Target, the UPF0102 protein CL838_01335 from a Crocinitomicaceae bacterium: MQNTRSIGNKGELIALNYFKSLGYTLLQKNWRVLKMEIDMILSFQENIVFVEVKYRENRYYKMAELLSISQEKRLVEAMDIYIRDNEIDCEPRFDLIFVSNQYGINKIYHFPSYIQPTL

Starting design, a 66-residue minibinder: QEESDKLYEELLRLAKKMIRNGASPDDLREFIKILKEIYDKNDEAFQYKASPLLTFMKDYLKEQEQ

Predicted structure:
């Protein structure tokens, strides 16, 4: 069993505040299904948006770490389950928020539709 | 709007591939030029959505050249 990661939530708080400032409404946070987890699920203008958050401190940008194919497949699988269980009819969007903290300064990169489900 | 979304998604897909494959600074510079041209030719909705990608790719190139 894995321990709760309080430090890992720093990026999620930053991302949530970012989305709230843009008018998004939080539906679920750290939603789990089987052994998968979606960091945030939000609504915006009658659309549903799934979000993965990556947080890095005092590192140069390693975009390759964000492009793990195996993690993307798991996130798409989890999203598909949520959609079916909640009978979501609209086209879903799966975004990435990358938060880079360098010397205490956060830079936020928001990539809409970063994870593009097959079909 | 649907074609604009499709265009953004294709640019994002290409960018992810370039980073994943370790594209050269020259190739990154060429991609950024094309991305900027497309950005400039599109409306504000596209520009808002694509702005983080353009910024990230410029920062990435700068780090690869330093």
């Amino acid at each position: 069993m894995q321990n709760t990661r309080s430090i890992g939530n720093k990026g999620e708080l930053i991302a949530l505040n970012y989305f709230k400032s843009l008018g998004y409404t939080l539906l679920q946070k750290n939603w789990r299904v089987l052994k998968m987890e979606i960091d945030m699920i939000l609504s915006f203008q009658e659309n549903i948006v799934f979000v993965e958050v990556k947080y890095r401190e005092n590192r140069y940008y390693k975009m390759a770490e964000l492009l793990s194919i195996s993690q993307e497949k798991r996130l798409v699988e989890a999203m598909d389950i949520y959609i079916r269980d909640n009978e979501i009819d609209c086209e879903p969007r799966f975004d990435l928020i990358f938060v880079s903290n360098q010397y205490g300064i956060n830079k936020i990169y928001h990539f809409p539709s970063y994870i593009q489900p097959t079909l | 709007q649907e074609e604009s979304d499709k265009l953004y998604e294709e640019l994002l897909r290409l960018a992810k591939k370039m980073i994943r494959n370790g594209a050269s600074p020259d190739d990154l510079r060429e991609f950024i030029k094309i991305l900027k041209e497309i950005y400039d030719k599109n409306d504000e909705a596209f520009q808002y959505k694509a702005s983080p990608l353009l910024t990230f790719m410029k920062d990435y190139l700068k780090e690869q050249e330093q």

The site comprised the target's loop from Tyr61 to Ser68, the helix bearing Ile69 and Glu72, strand residues including Lys107, Tyr109 and Phe111, and the loop from Pro112 to Gln116. The binder faced it with helices 1 and 3. All structures and binding effects here were computed, and only experiments could confirm them. Each round was compared with the best design so far, called the reference.

## Round 1: positions 12 and 48

The binder's leucine 12 was changed to asparagine, and tyrosine 48 to methionine. Leu12 had rested against the target's Tyr114, while Tyr48 had no stable contact. The pair was predicted to impair binding and was dropped. No reliable binding pose emerged. Asparagine probably covered an aromatic ring less well than leucine, although neither edit was tested alone.

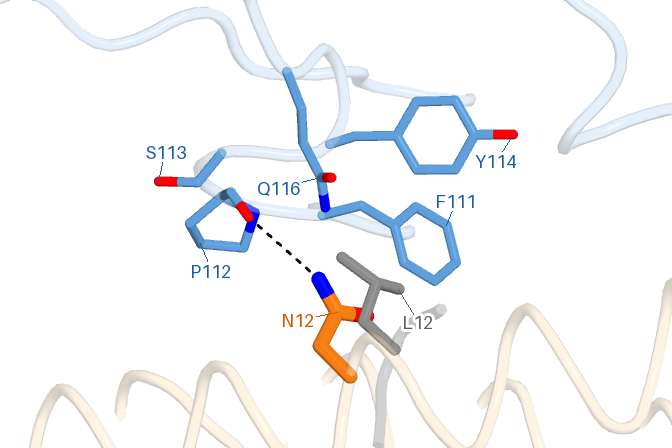
Leucine 12 to asparagine near the target's Pro112 and Tyr114, with the old side chain gray, the new one orange and target residues blue. In every panel, a dashed line is a polar contact in that particular model; a bond that most other predictions lack is treated as absent in the text.

## Round 2: positions 48, 52, 59 and 63

Helix 3 took four edits: tyrosine 48 to methionine, proline 52 to serine, aspartate 59 to tryptophan and glutamate 63 to phenylalanine. Tyr48 had no lasting partner; Pro52 had brushed the target's Tyr109, His110 and Phe111, Asp59 its Tyr109, and Glu63 its Tyr61. Together they were predicted to diminish binding, so the starting design stayed. The model could not place the variant with confidence. The new aromatic rings may have crowded the interface, but no single cause could be identified.

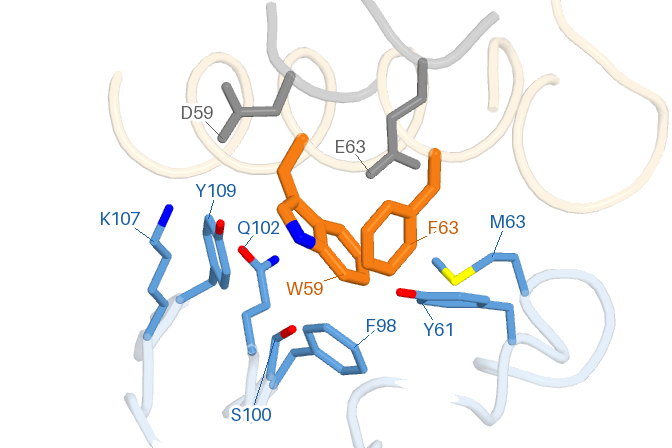
Aspartate 59 to tryptophan and glutamate 63 to phenylalanine, near the target's Tyr61, Met63, Lys107 and Tyr109.

## Round 3: position 63

The binder's glutamate 63, in light contact with the target's Tyr61, became glutamine. This edit was predicted to improve binding and gave a new reference. Gln63 lay against the target's Met63 and hydrogen-bonded to its backbone. An amide can donate a hydrogen bond where a carboxylate cannot, which may explain the gain. Elsewhere, the binder's Arg20 gained a salt bridge to the target's Glu72, while Ile19 lost its packing on the target's Leu67.

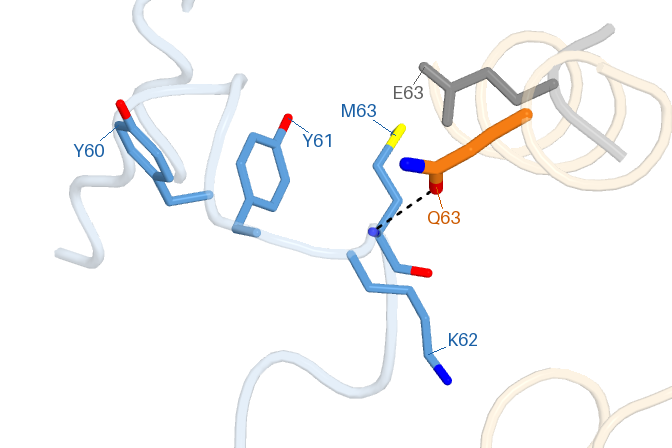
Glutamate 63 to glutamine beside the target's Tyr61 and Met63.

## Round 4: positions 9, 13, 48 and 55

The edits were glutamate 9 to leucine, arginine 13 to asparagine, tyrosine 48 to glutamate and threonine 55 to serine. Glu9 had packed against the target's Gln116 and Arg13 had hydrogen-bonded to it; Thr55 had leaned on the target's Tyr109, and Tyr48 had no steady partner. The set was predicted to boost binding greatly, and all four were carried forward.

Leu9 only grazed the target's Ser113 and Gln116, Asn13 kept the bond to Gln116, and Glu48 remained unengaged. Ser55 hydrogen-bonded to the target's Lys107. Shorter polar side chains may have fitted better at 13 and 55, but the credit belonged to the group.

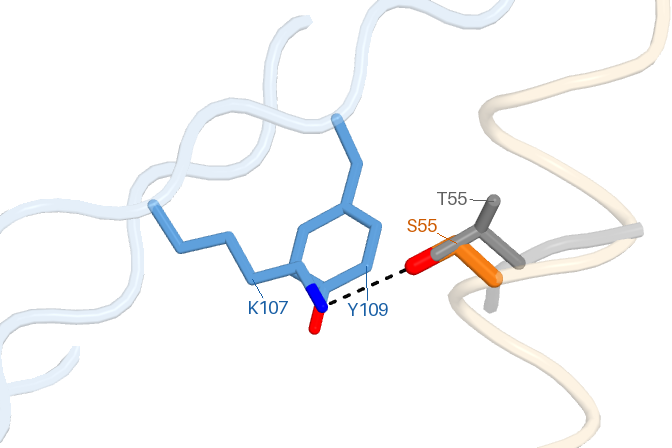
Threonine 55 to serine near the target's Lys107 and Tyr109.

## Round 5: positions 20 and 55

The binder's arginine 20 became lysine, and serine 55 became alanine. Arg20 had packed on the target's Ile69 and paired with Glu72, while Ser55 had bonded to Lys107. These edits were predicted to impair binding severely and were discarded.

Lys20 held no stable contact, and Ala55, lacking a hydroxyl, merely brushed the target's Tyr109. The binder's Lys16 also lost its salt bridge to Glu72, and Phe56 shifted from the target's Leu66 to Leu67. Losing polar links on both helices probably mattered; keeping a positive charge at 20 had not preserved its salt bridge.

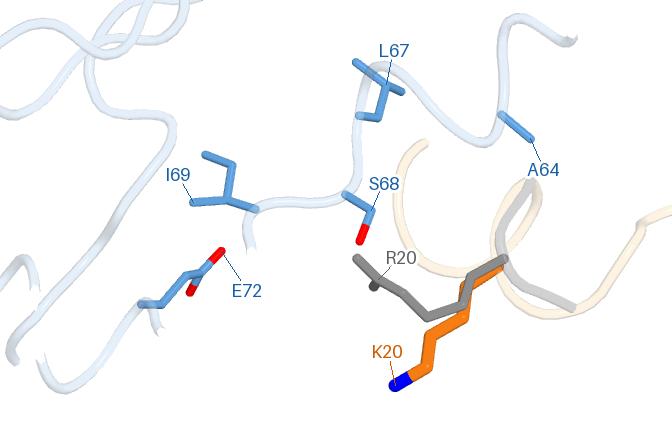
Arginine 20 to lysine near the target's Leu67, Ile69 and Glu72.

## Round 6: position 49

Lysine 49 of the binder, which just reached the target's Pro112, was changed to leucine. Binding was predicted to stay about the same, and the reference stood. Leu49 did pack against the proline, but this nonpolar contact apparently added little.

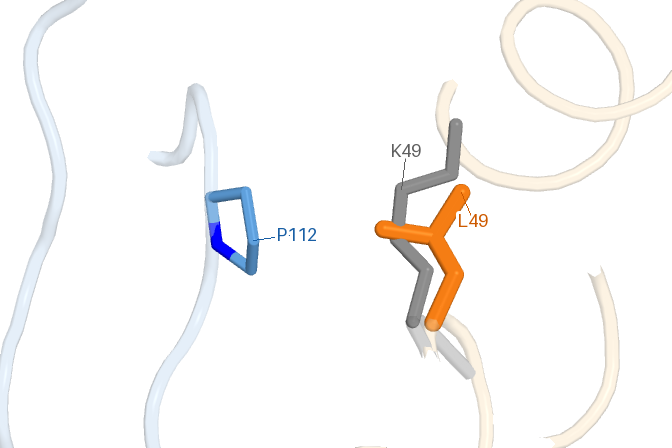
Lysine 49 to leucine beside the target's Pro112.

## Round 7: position 9

The binder's leucine 9, which had skimmed the target's Ser113 and Gln116, became methionine. The edit was predicted to diminish binding sharply and was rejected. Met9 packed on both residues, yet the binder's Tyr8 lost its hydrogen bond to the target's Pro112 backbone, and Pro52 came off the target's Tyr109 and His110. The longer side chain may have won local contact by nudging the whole binder out of position.

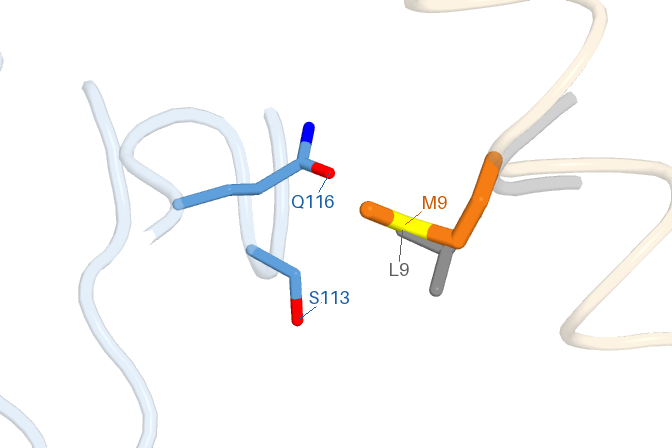
Leucine 9 to methionine beside the target's Ser113 and Gln116.

## Round 8: position 16

The binder's lysine 16 was changed to tyrosine. It had formed a salt bridge with the target's Glu72, packed along Tyr114 and hydrogen-bonded to that residue's backbone. Tyrosine was predicted to impair binding heavily, so lysine stayed. No dependable pose was found. A rigid, neutral ring presumably could not replace a flexible chain with a charged tip.

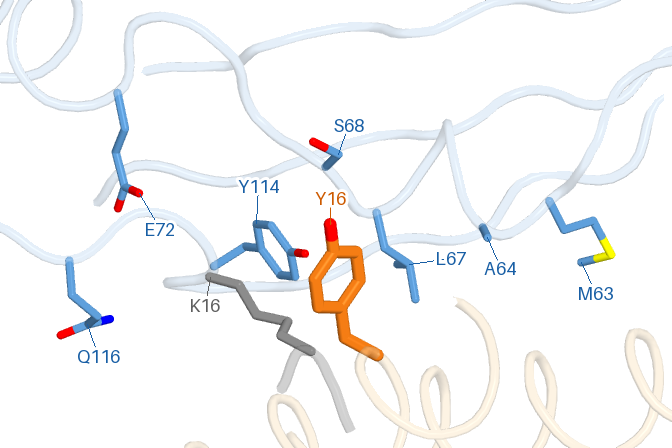
Lysine 16 to tyrosine near the target's Glu72 and Tyr114.

## Round 9: positions 12, 16, 52 and 56

This round changed leucine 12 to glutamine, lysine 16 to leucine, proline 52 to glutamate and phenylalanine 56 to glutamine. Leu12 and Lys16 had both contacted the target's Tyr114, with Lys16 also pairing with Glu72. Pro52 had sat on the target's Tyr109 and His110, and Phe56 among its Met63, Leu66, Phe98, Tyr109 and Phe111.

The combination was predicted to diminish binding drastically and was set aside. The variant had no trustworthy pose. Making nonpolar contacts polar while removing a salt bridge was the likely cause, though the edits' shares were unknown.

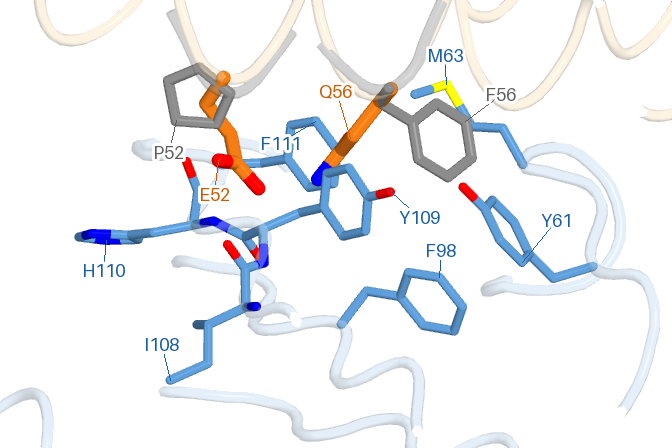
Phenylalanine 56 to glutamine and proline 52 to glutamate, laid onto the earlier design's pose near the target's Met63, Phe98, Tyr109 and Phe111.

## Round 10: position 12

The binder's leucine 12, lying against the target's Tyr114, became tyrosine. On its own, this edit was predicted to impair binding greatly, and it was not kept. The binder's placement became uncertain. Tyrosine may have been too bulky; with the earlier asparagine and glutamine variants, this suggested a need for a medium-sized nonpolar side chain.

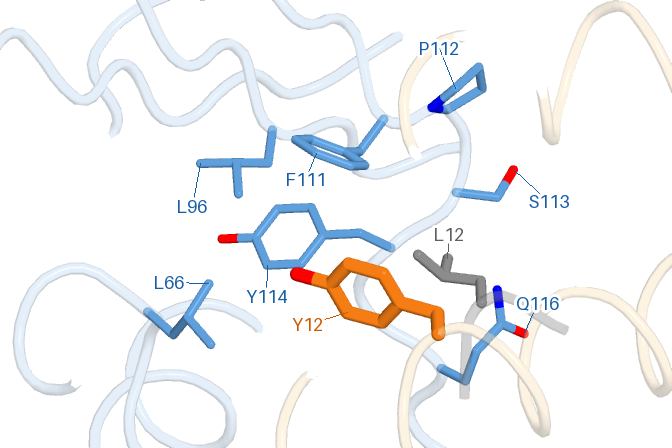
Leucine 12 to tyrosine near the target's Phe111, Pro112 and Tyr114.

## Round 11: positions 18 and 53

The binder's methionine 18 became leucine, and leucine 53 became valine. Met18 had no regular target contact, while Leu53 had packed on the target's Phe111. The pair was predicted to improve binding and became the reference. Val53 still met Phe111, and the binder's Pro52 now reached it too. The smaller valine may have let helix 3 settle closer, although Leu18, still off the interface, could have helped through the binder's fold.

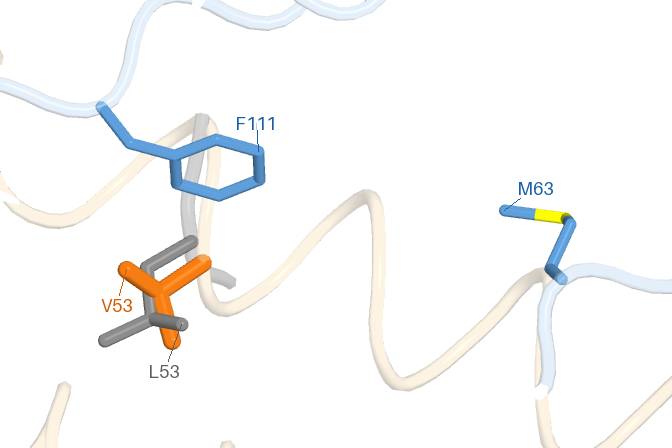
Leucine 53 to valine near the target's Met63 and Phe111.

## Round 12: position 14

Leucine 14 of the binder, with no consistent target contact, was changed to glutamate. This was predicted to diminish binding, so leucine remained. Glu14 had no target partner either, and the contacts did not explain the loss.

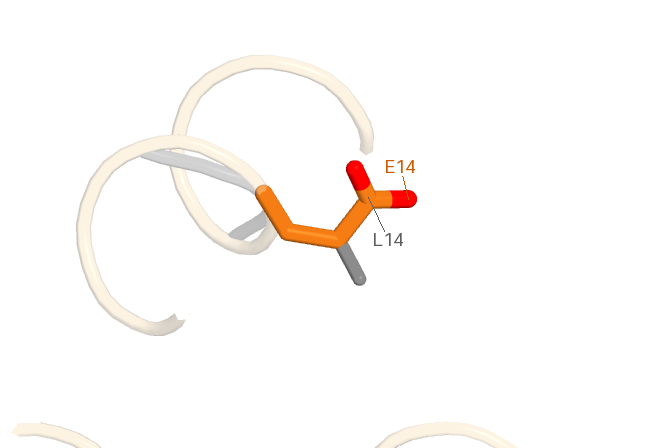
Leucine 14 to glutamate, with no target residue close enough to be drawn.

## Round 13: positions 13 and 55

Asparagine 13 went to arginine and serine 55 to threonine, both as in the starting design. Asn13 had hydrogen-bonded to the target's Gln116, and Ser55 to its Lys107. The two edits were predicted to impair binding and were dropped. Arg13 found no lasting partner, and Thr55 packed on the target's Tyr109 instead of bonding to Lys107. This supported the shorter polar residues as a pair, without separating their effects.

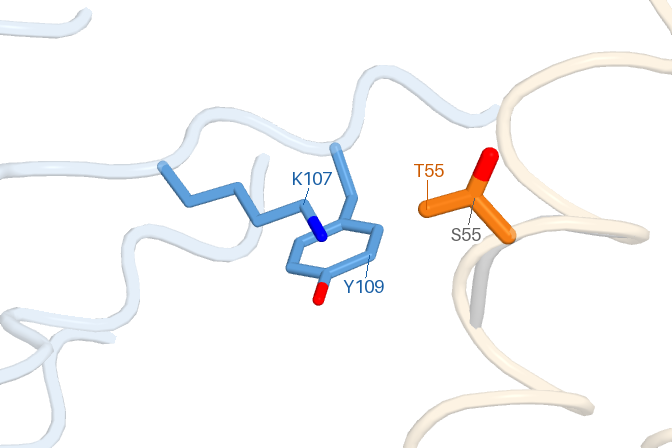
Serine 55 to threonine near the target's Lys107 and Tyr109.

## Round 14: positions 58 and 62

The binder's lysine 58 became glutamine, and its lysine 62 became alanine. Neither had held a steady target contact. The edits were predicted to leave binding essentially unchanged and were not adopted. The replacements also stayed clear of the target, suggesting that these charges contributed little.

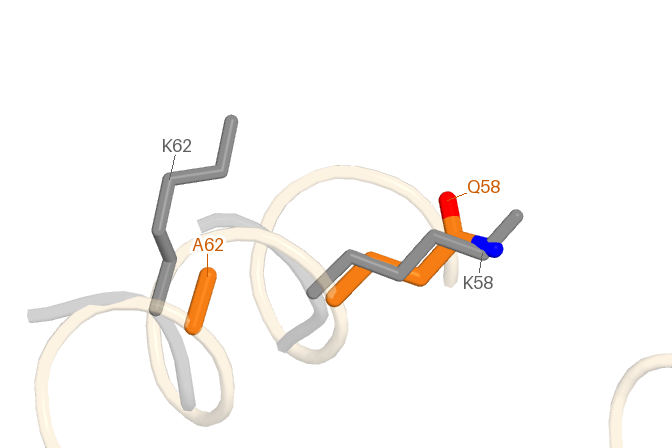
Lysine 58 to glutamine and lysine 62 to alanine, with no target residue near enough to be drawn.

## Round 15: positions 9 and 20

The binder's leucine 9 was changed to proline, and arginine 20 to isoleucine. Leu9 had lightly touched the target's Ser113 and Gln116. Arg20 had bonded to the target's Leu67 backbone, packed on Ile69 and paired with Glu72. The edits were predicted to diminish binding steeply, leaving the reference in place. No convincing pose remained. Proline could have distorted helix 1, and isoleucine could not make arginine's polar links; either might have been responsible.

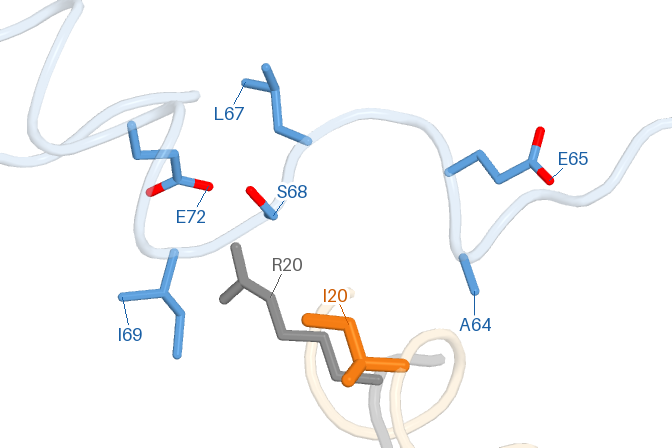
Arginine 20 to isoleucine near the target's Leu67, Ile69 and Glu72.

## Round 16: position 8

The binder's tyrosine 8 became methionine. It had packed against the target's Pro112 and hydrogen-bonded to its backbone. Methionine was predicted to impair binding severely and was rejected. Met8 made no stable contact, while the binder's Arg20 lost its packing on the target's Ile69, and Pro52 on Tyr109 and Phe111. The ring and hydroxyl had probably helped position both helices.

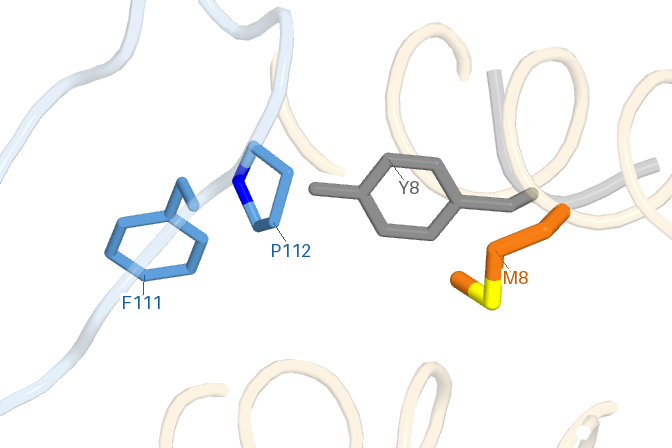
Tyrosine 8 to methionine near the target's Phe111 and Pro112.

## The final design

The best design came from round 11 and carried the edits of rounds 3, 4 and 11. It had a confidently modelled interface and was predicted to bind far better than the starting design.

Final sequence: QEESDKLYLELLNLAKKLIRNGASPDDLREFIKILKEIYDKNDEAFQEKASPVLSFMKDYLKQQEQ

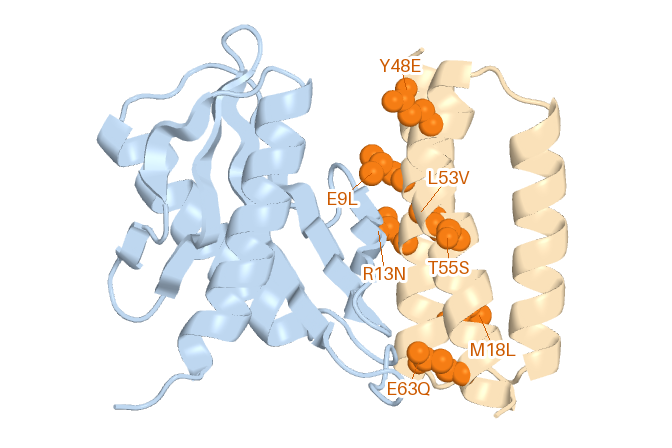
The final complex, with the target pale blue, the binder pale orange and side chains that differ from the start as orange spheres.

On helix 1, the predictions favored Tyr8 to pack and hydrogen-bond at the target's Pro112, a medium-sized nonpolar Leu12 against Tyr114, and a short amide, Asn13, for Gln116. They also favored the long, positive Lys16 and Arg20, which paired with the target's Glu72 and bonded to its backbone.

On helix 3, they favored compact Pro52 and Val53 against the target's Phe111, with aromatic Phe56 in the hydrophobic patch between Met63 and Phe111. Polar partners completed the modelled interface: Ser55 for the target's Lys107, Asp59 for Lys107 and Tyr109, and Gln63 for the Met63 backbone. Several of these preferences rested on grouped edits.

The predictions argued against methionine at binder positions 8 or 9, tyrosine at 12 or 16, and glutamate at 14. Less directly, they disfavored replacing Arg20 or making the nonpolar contacts polar. Extra packing at one position was favored only if the surrounding contacts survived, and even then it did not guarantee a predicted gain.